# A nanobody against a MafI family immunity protein

The target was a MafI family immunity protein, with this sequence: MSDFAIVESLFSRLLSALNGVFSVSEIAEVSEFVDVGEYGLALDTAVDIFVEERKVPEEHVIVLVQSLAIALALPTAEYSERLRAAGRE

The starting nanobody, numbered sequentially along its chain: QVQLQESGGGLVQPGGSLRLSCAASGSVSSDNPMGWYRQTPGNQRELVATISGKGRKKYADSLKGRFTISRENAENTVYLQMNSLKPEDTAIYYCKYSDYSGSSGPVSYWGQGTQVTVSS

The two are predicted to dock like this:
């Protein structure tokens, strides 16, 4: 499986897990970036929505975000820390 | 159906500025994202900027803060302010409206494009 196929699969799982947590508009916002291959922006956007809209992330969502950050070679701790902080507000 | 009309392109010298406009008409919702993409011959369209229904703005990393997207919801119009233009910004700029309201997944609408040429 190519590196992009792995990332696409993880985003598919993340977006599925966000049903009922994110609004249709919020899902659309993240999906737009995945559709055009802007995976860093897609992940940034998902975390931004949790923080800005004060949503409480479930643990399996946090794990998916961590897996995506690793697959994208992004700073995993920063994403997970922002996400856990959103849940405490 | 949605129709998009871009304007504001043209010829400009390096370091100059342009403001692109895109007016959306038809079955348009302010809840759906709009954005700007650009394309050079022989290459795929690349993201420039997007703005969400809630006003969240995102930019391609390569722009380094030179471009600003904005949206006027009352007129269903999106703008792209382009500053400090460089020859590598030369491209056809396309407006995009993405309709996520349908049950069969998103539907993308594209404008016809407006040429931006940056040359000395």
């Amino acid at each position: 499986m190519s590196d992009f196929a792995i990332v696409e699969s993880l985003f598919s799982r993340l977006l599925s897990a966000l049903n009922g947590v994110f609004s249709v508009s919020e899902i659309a916002e993240v999906s737009e970036f995945v559709d055009v291959g802007e995976y860093g922006l897609a992940l940034d956007t998902a975390v931004d929505i949790f923080v800005e809209e004060r949503k409480v992330p479930e643990e399996h969502v946090i794990v998916l975000v961590q897996s995506l950050a690793i697959a994208l070679a992004l700073p995993t701790a920063e994403y997970s820390e922002r996400l856990r902080a959103a849940g405490r507000e | 159906q949605v129709q998009l009309q871009e304007s504001g392109g043209g010829l400009v010298q390096p370091g100059g500025s342009l403001r692109l406009s895109c007016a959306a008409s038809g079955s348009v919702s302010s809840d759906n994202p709009m954005g700007w993409y650009r394309q050079t011959p022989g290459n795929q369209r690349e993201l420039v900027a997007t703005i969400s229904g809630k006003g969240r703005k995102k930019y391609a990393d390569s722009l380094k803060g030179r471009f600003t997207i904005s949206r006027e919801n009352a007129e269903n119009t999106v703008y792209l302010q382009m500053n400090s233009l460089k020859p590598e910004d030369t491209a056809i700029y396309y407006c995009k409206y993405s309709d996520y309201s349908g049950s069969s997944g998103p539907v993308s609408y594209w404008g016809q494009g407006t040429q931006v040429t940056v040359s000395s």

Every structure and binding outcome here came from computational prediction, and none was measured experimentally.

## The CDR2 and CDR3 contacts

Round 1 tried Y100N in the binder's CDR3, a replacement expected to hurt binding. The tyrosine had rested against the target's A28 and E32, hydrogen bonding to both the side chain and backbone of E32. Asparagine kept only the A28 contact, probably because it was too short to cover the same surface. The starting design remained the baseline.

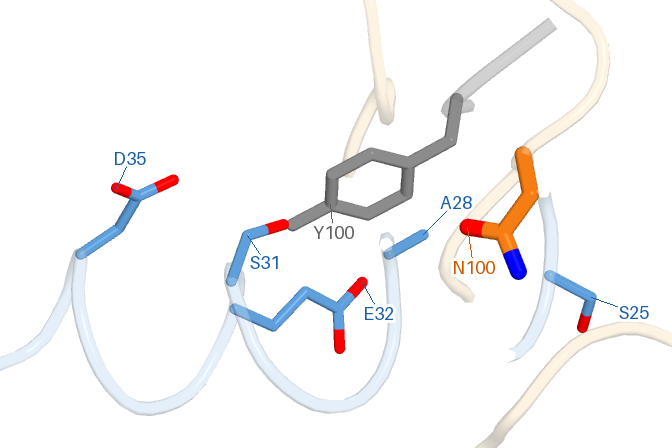
Y100N near target A28, S31, E32 and D35, with the old side chain gray, the new one orange and the target's residues blue. Only one of the repeated predictions is pictured each time, with dashes for its possible hydrogen bonds; the description keeps to bonds found in a majority of the models.

Round 2 combined R56S in CDR2 with S98L in CDR3, and the pair was expected to hurt badly. The binder's R56 had formed salt bridges with the target's E29, E52 and E53, while its S98 had hydrogen bonded to E32. Serine lacks arginine's charge and leucine lacks serine's hydroxyl, so either loss could have mattered. The variant could not be placed reliably on the target.

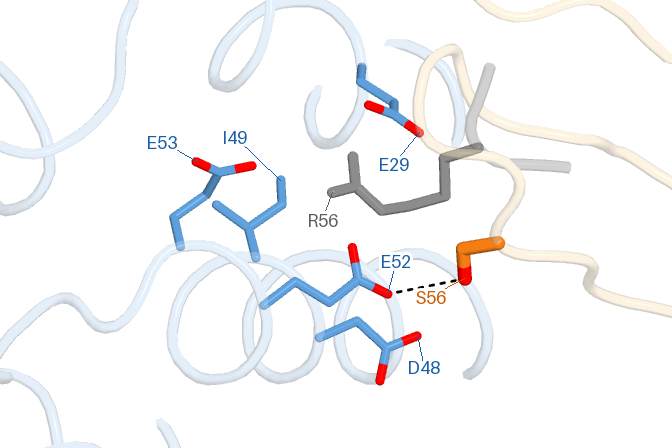
R56S with target E29, D48, E52 and E53.

In round 3, T50A and K58L, both in CDR2, were expected to hurt severely. Both original residues had leaned on the target's F33, and K58 had also reached L41 and T45 and paired with D48. Lysine offers a greasy stem with a charged tip, whereas leucine offers only the grease. No dependable complex emerged, and the two effects could not be separated.

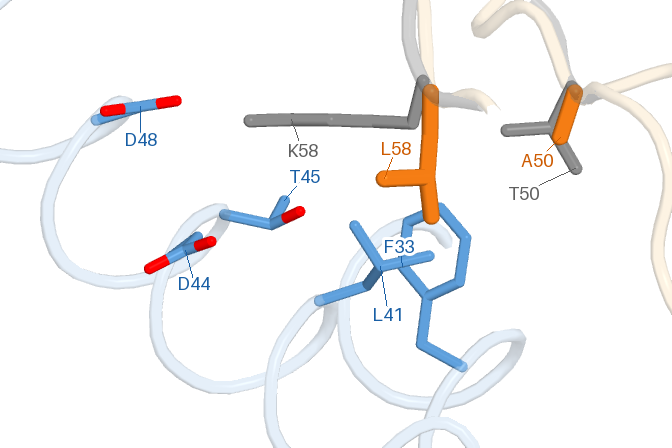
K58L and T50A, laid onto the earlier pose, with target F33, L41, T45 and D48.

Round 4 brought R56K and Y100A, which were also expected to hurt greatly. Lysine kept the charge at binder position 56, but not the broad guanidinium group that can engage several carboxylates at once. Alanine removed the ring that had covered the target's A28 and E32. The binding mode became uncertain, leaving the cause unresolved.

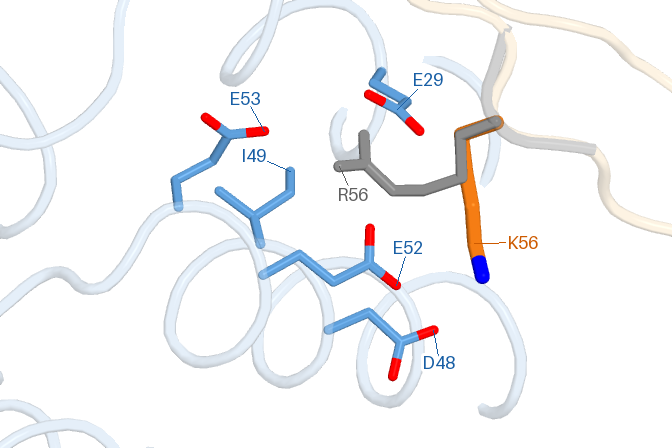
R56K, laid onto the earlier pose, with target E29, E52 and E53.

The CDR2 replacements of round 5, S52D and Y59F, were expected to make little difference. Aspartate kept the serine's contact with the target's E29, although it brought like charges together, and position 59 still only grazed the target's L41. Meanwhile the binder's Y100 gained contact with E29 and its P106 with E32, perhaps offsetting the repulsion. Neither replacement was kept.

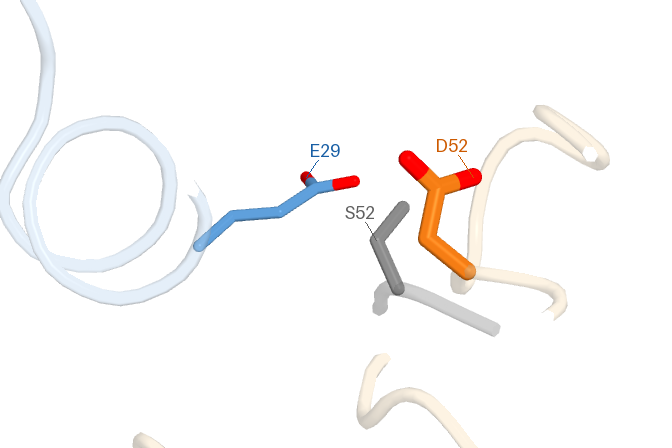
S52D beside target E29.

Round 6 paired S98N with Y100K, and the combination was expected to hurt substantially. Both original residues had hydrogen bonded to the target's E32. Lysine might seem a natural partner for a glutamate, but it cannot supply a ring's flat surface. Without a trustworthy model of the complex, that explanation remained tentative.

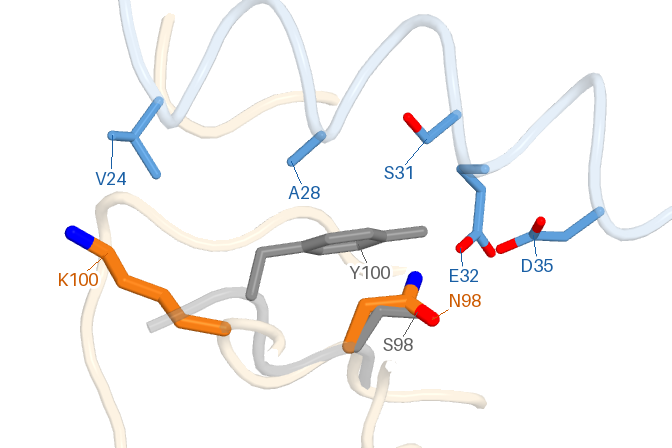
Y100K and S98N, laid onto the earlier pose, with target A28, S31, E32 and D35.

## CDR3 beside the target's E32 and D35

Round 7 introduced P106R and V107L, which together were expected to help. Proline had only brushed the target's D35, whereas arginine lay against it and formed a salt bridge. Position 107 made no lasting target contact either way, so the arginine was the likelier contributor, though it was not tested alone. The binder's P33 also gained contact with the target's A28. Both replacements entered the baseline.

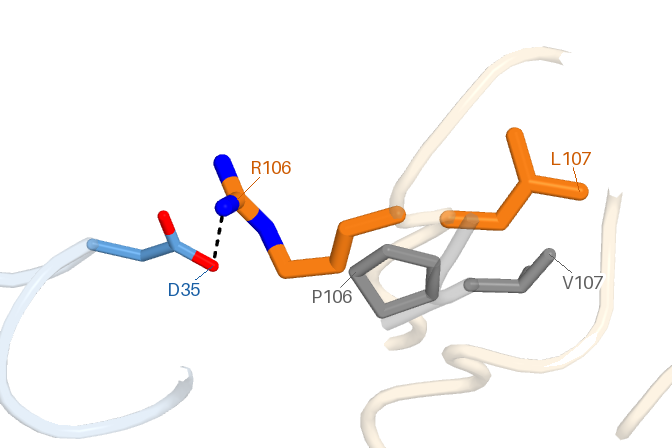
P106R and V107L with target D35.

K96H and Y100H, tried in round 8, were expected to hurt. The binder's K96 had made a salt bridge to the target's E32, but histidine, usually uncharged, touched V36 instead. At position 100, the smaller ring stayed against A28 and S31 and kept the bond to the E32 backbone, yet lost the tyrosine's bonds to the E32 and D35 side chains. The binder's S98 lost its hydrogen bond too, suggesting that E32 was left short of polar partners.

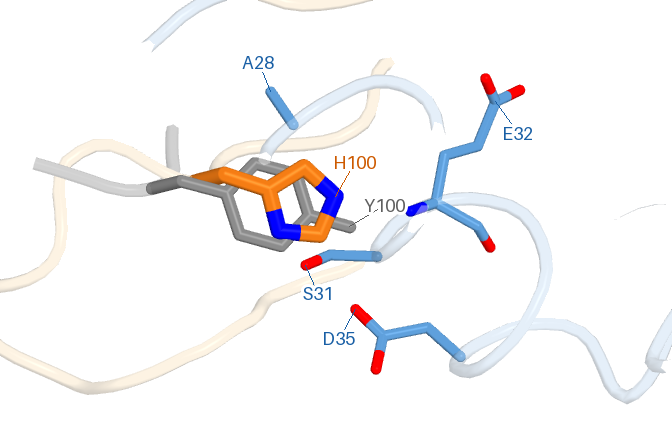
Y100H with target A28, S31, E32 and D35.

## CDR2 and the neighboring contacts

Round 9 tested S52R alone, and it was expected to hurt considerably. Locally the arginine looked attractive, adding a salt bridge to the target's E29 and a hydrogen bond to S25. However, the binder shifted, its framework residue Y37 lost hold of the target's E32 and V36, and its P33 left A28. The long side chain apparently found partners at the expense of the wider fit.

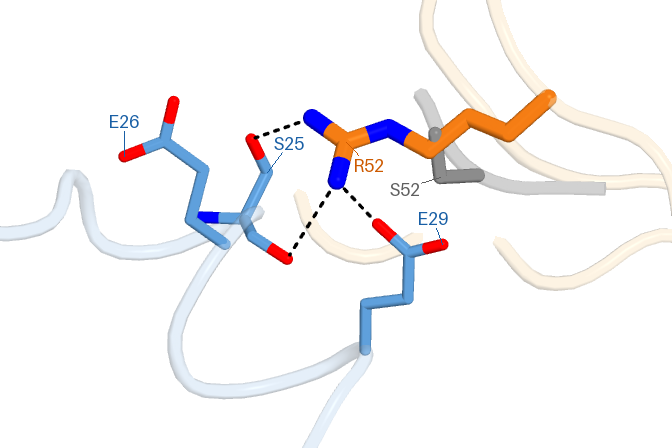
S52R with target S25, E26 and E29.

In round 10, K54T was expected to leave binding about the same. The lysine's salt bridge to the target's E26 disappeared, and threonine made only glancing contact with S25 and E29. That bridge seemed dispensable, as charge pairs exposed to water often are. The baseline kept K54.

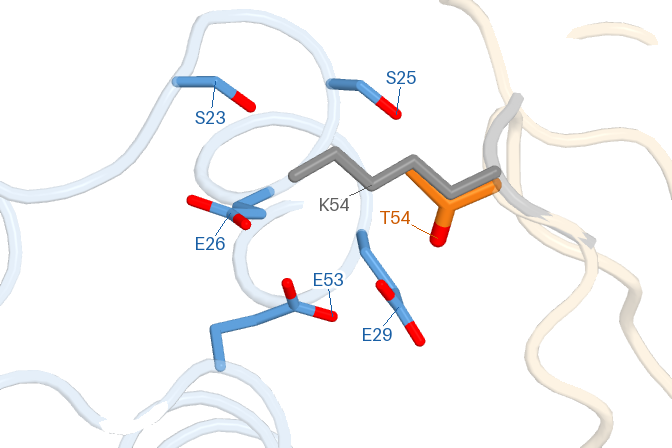
K54T with target S25, E26 and E29.

R56W, the sole replacement in round 11, was expected to hurt heavily. The salt bridges to the target's E29, E52 and E53 vanished, and the binder adopted a different pose with tryptophan against V36. A large neutral ring was presumably a poor match for clustered carboxylates. This round showed the importance of R56 without a second replacement clouding the result.

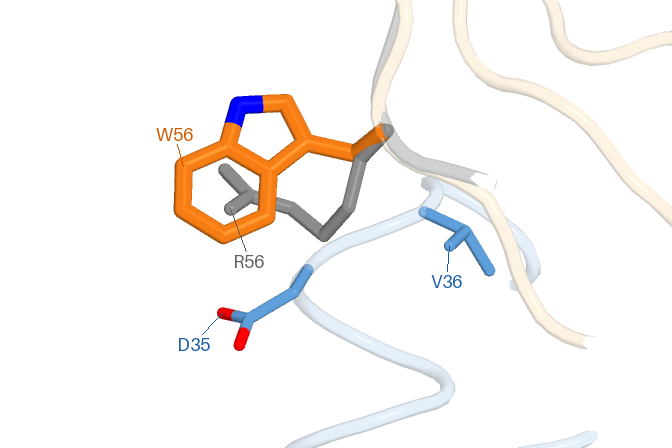
R56W with target D35 and V36, the old binder laid onto the new pose.

Round 12 joined G53A in CDR2 to Y100R, and they were expected to hurt by a wide margin. The binder docked differently. Position 53, once at the fringe of the target's S25, now hydrogen bonded to E32 through its backbone. Arginine at 100 touched only D35, abandoning the tyrosine's contacts with A28, S31 and E32. Losing either the glycine's flexibility or the ring could have driven the move.

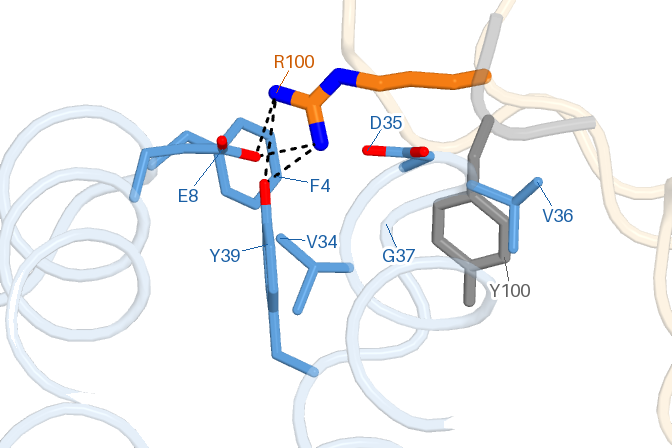
Y100R with target V34, D35, V36 and Y39, the old binder laid onto the new pose.

For round 13, the replacement was K58T, which was expected to hurt. Threonine still touched the target's F33 and picked up L41, but lost T45 and the salt bridge to D48. The binder's R56 took up D48 while giving up E53. The acidic patch therefore seemed best served by having both long, basic side chains.

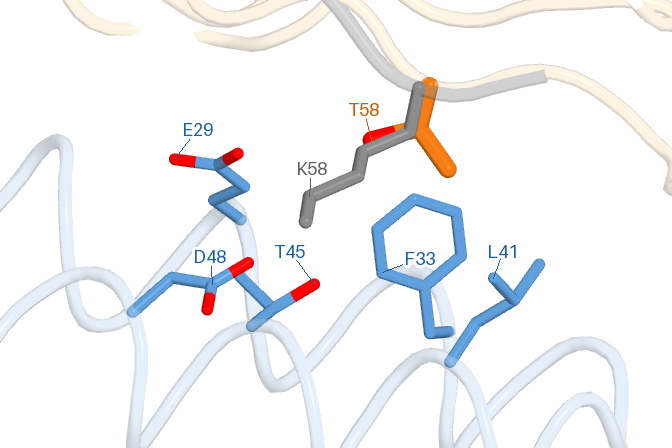
K58T with target F33, L41, T45 and D48.

Round 14 made Y59H and S98Q, a pair expected to hurt. Position 59 remained marginal to the target's L41, but glutamine at 98 lost the serine's hydrogen bond and scarcely reached E32. The binder's P33, Y37 and S52 also lost contacts with the target's A28, V36 and E29, respectively. Glutamine may have been too long to align its amide, though Y59H could have contributed.

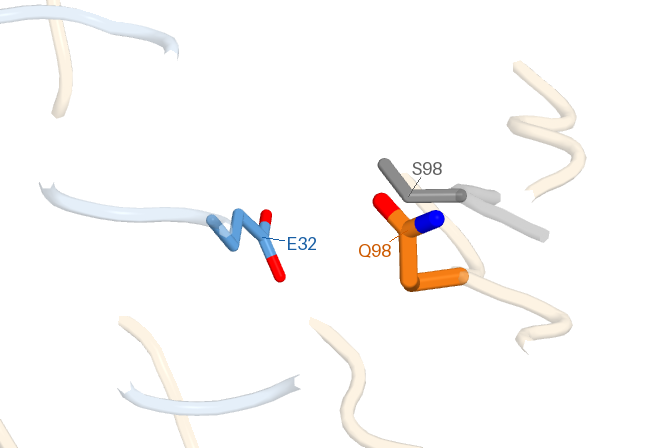
S98Q beside target E32.

## The CDR1 and CDR3 side of the interface

Round 15 combined D31G in CDR1 with the reversion R106P, and this was expected to hurt. The binder's D31 had only skimmed the target's S25 and A28, so glycine gave up little visible contact. Proline, however, surrendered the arginine's close fit and salt bridge with D35. This agreed with round 7 in suggesting that position 106 benefited from a side chain that reached the target.

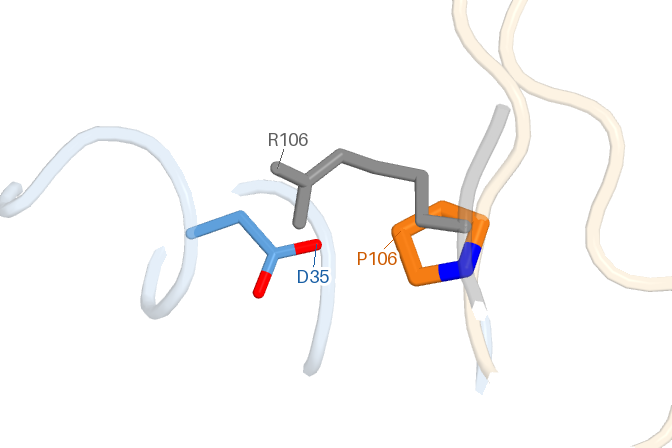
R106P beside target D35.

In round 16, G102P in CDR3 was expected to help, and it was carried into the baseline. Neither residue touched the target consistently, so the contacts offered no direct explanation, although proline may have stiffened the loop. The binder's Y100 gained the target's I27 and lost its bond to the E32 backbone, now lying across V24, I27 and A28. The binder's P33 gained E29, its K54 traded E26 for E53, and its R56 lost close packing with E29 while keeping the salt bridge.

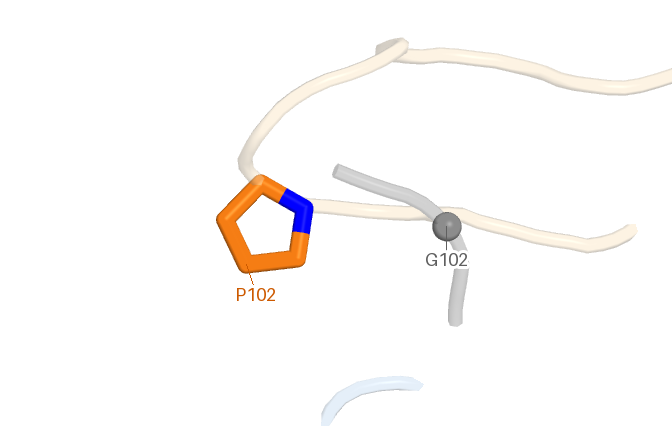
G102P, with the old binder laid onto the new pose and no target residue close enough to be drawn.

Round 17 tried S98Y and R106F, which were expected to hurt sharply. Tyrosine rested on the target's E32 without the serine's hydrogen bond. Phenylalanine left the arginine's partners, S31 and D35, and met V24 instead. The two rigid rings may have been too bulky for this part of the loop.

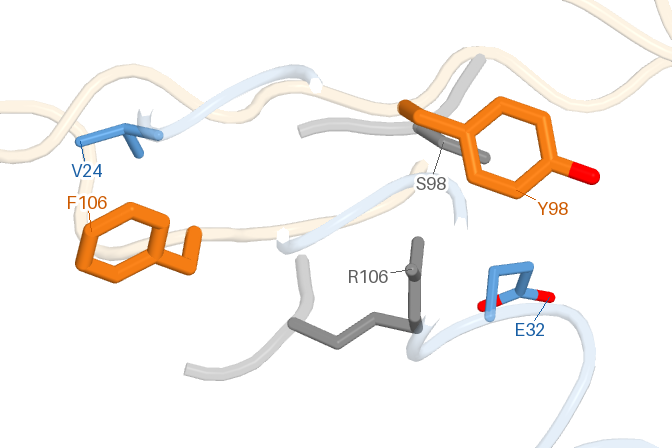
R106F and S98Y with target V24 and E32, the old binder laid onto the new pose.

R56S returned in round 18 alongside Y100F, and the pair was expected to hurt a great deal. No credible pose was obtained. Phenylalanine could in principle have covered the target's V24, I27 and A28 much as tyrosine had. Serine could not replace the salt bridges to E29, E52 and E53, making it the stronger suspect, although this round did not isolate it.

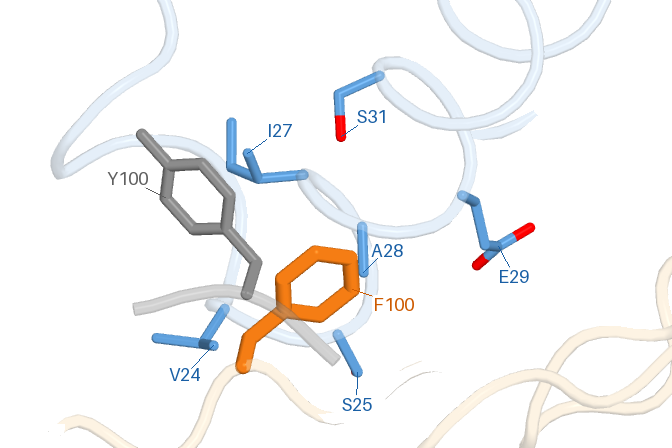
Y100F, laid onto the earlier pose, with target V24, I27 and A28.

Round 19 combined S98N with R106L, and they were expected to help. Asparagine preserved the hydrogen bond to the target's E32 and added close contact, while the binder's K96 eased away from E32 but kept its salt bridge. Leucine gave up the bridge to D35 yet spread across A28, S31, E32 and D35, so broader packing may have outweighed the lost charge. Both were kept. Their shares were unknown, but the result suggested that Y100K had been the greater problem in round 6.

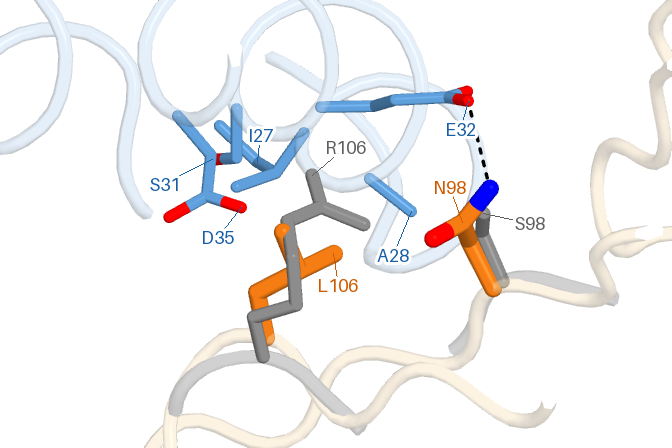
R106L and S98N with target A28, S31, E32 and D35.

## What the target wants from a binder

The round 19 design was the best overall, with a confidently modelled interface and predicted binding far better than at the start. It carried S98N, G102P, P106L and V107L, all in CDR3.

Its sequence was: QVQLQESGGGLVQPGGSLRLSCAASGSVSSDNPMGWYRQTPGNQRELVATISGKGRKKYADSLKGRFTISRENAENTVYLQMNSLKPEDTAIYYCKYNDYSPSSGLLSYWGQGTQVTVSS

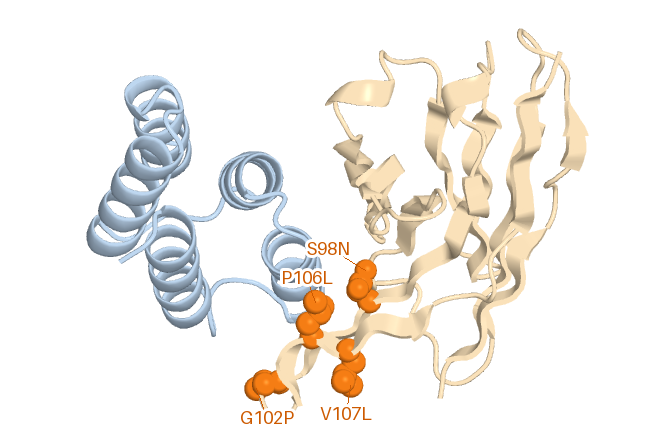
The final complex, with the target pale blue, the binder pale orange and the side chains that differ from the start as orange spheres.

The predictions favored long, basic side chains facing the target's acidic patch: binder R56 for E29, E52 and E53, and K58 for D48. Beside them, the binder's L47, T50 and K58 covered the target's F33. The target's E32 was best surrounded by polar partners, namely binder Y37, K96 and a short hydrogen-bonding residue, serine or asparagine, at 98.

Along the target's helical face from V24 to D35, the predictions favored shape and packing: tyrosine at binder position 100 over V24, I27 and A28, and leucine at 106 in the company of N98. Proline at 102 was favored without any steady contact of its own. Binder position 54 tolerated losing its charge, and 59 stayed peripheral.

The predictions argued against replacing R56, K58 or Y100, against a side chain as long as arginine at 52, and against aromatic rings at 98 and 106 together. Even on this acidic target, an added salt bridge was favored only when the surrounding fit survived.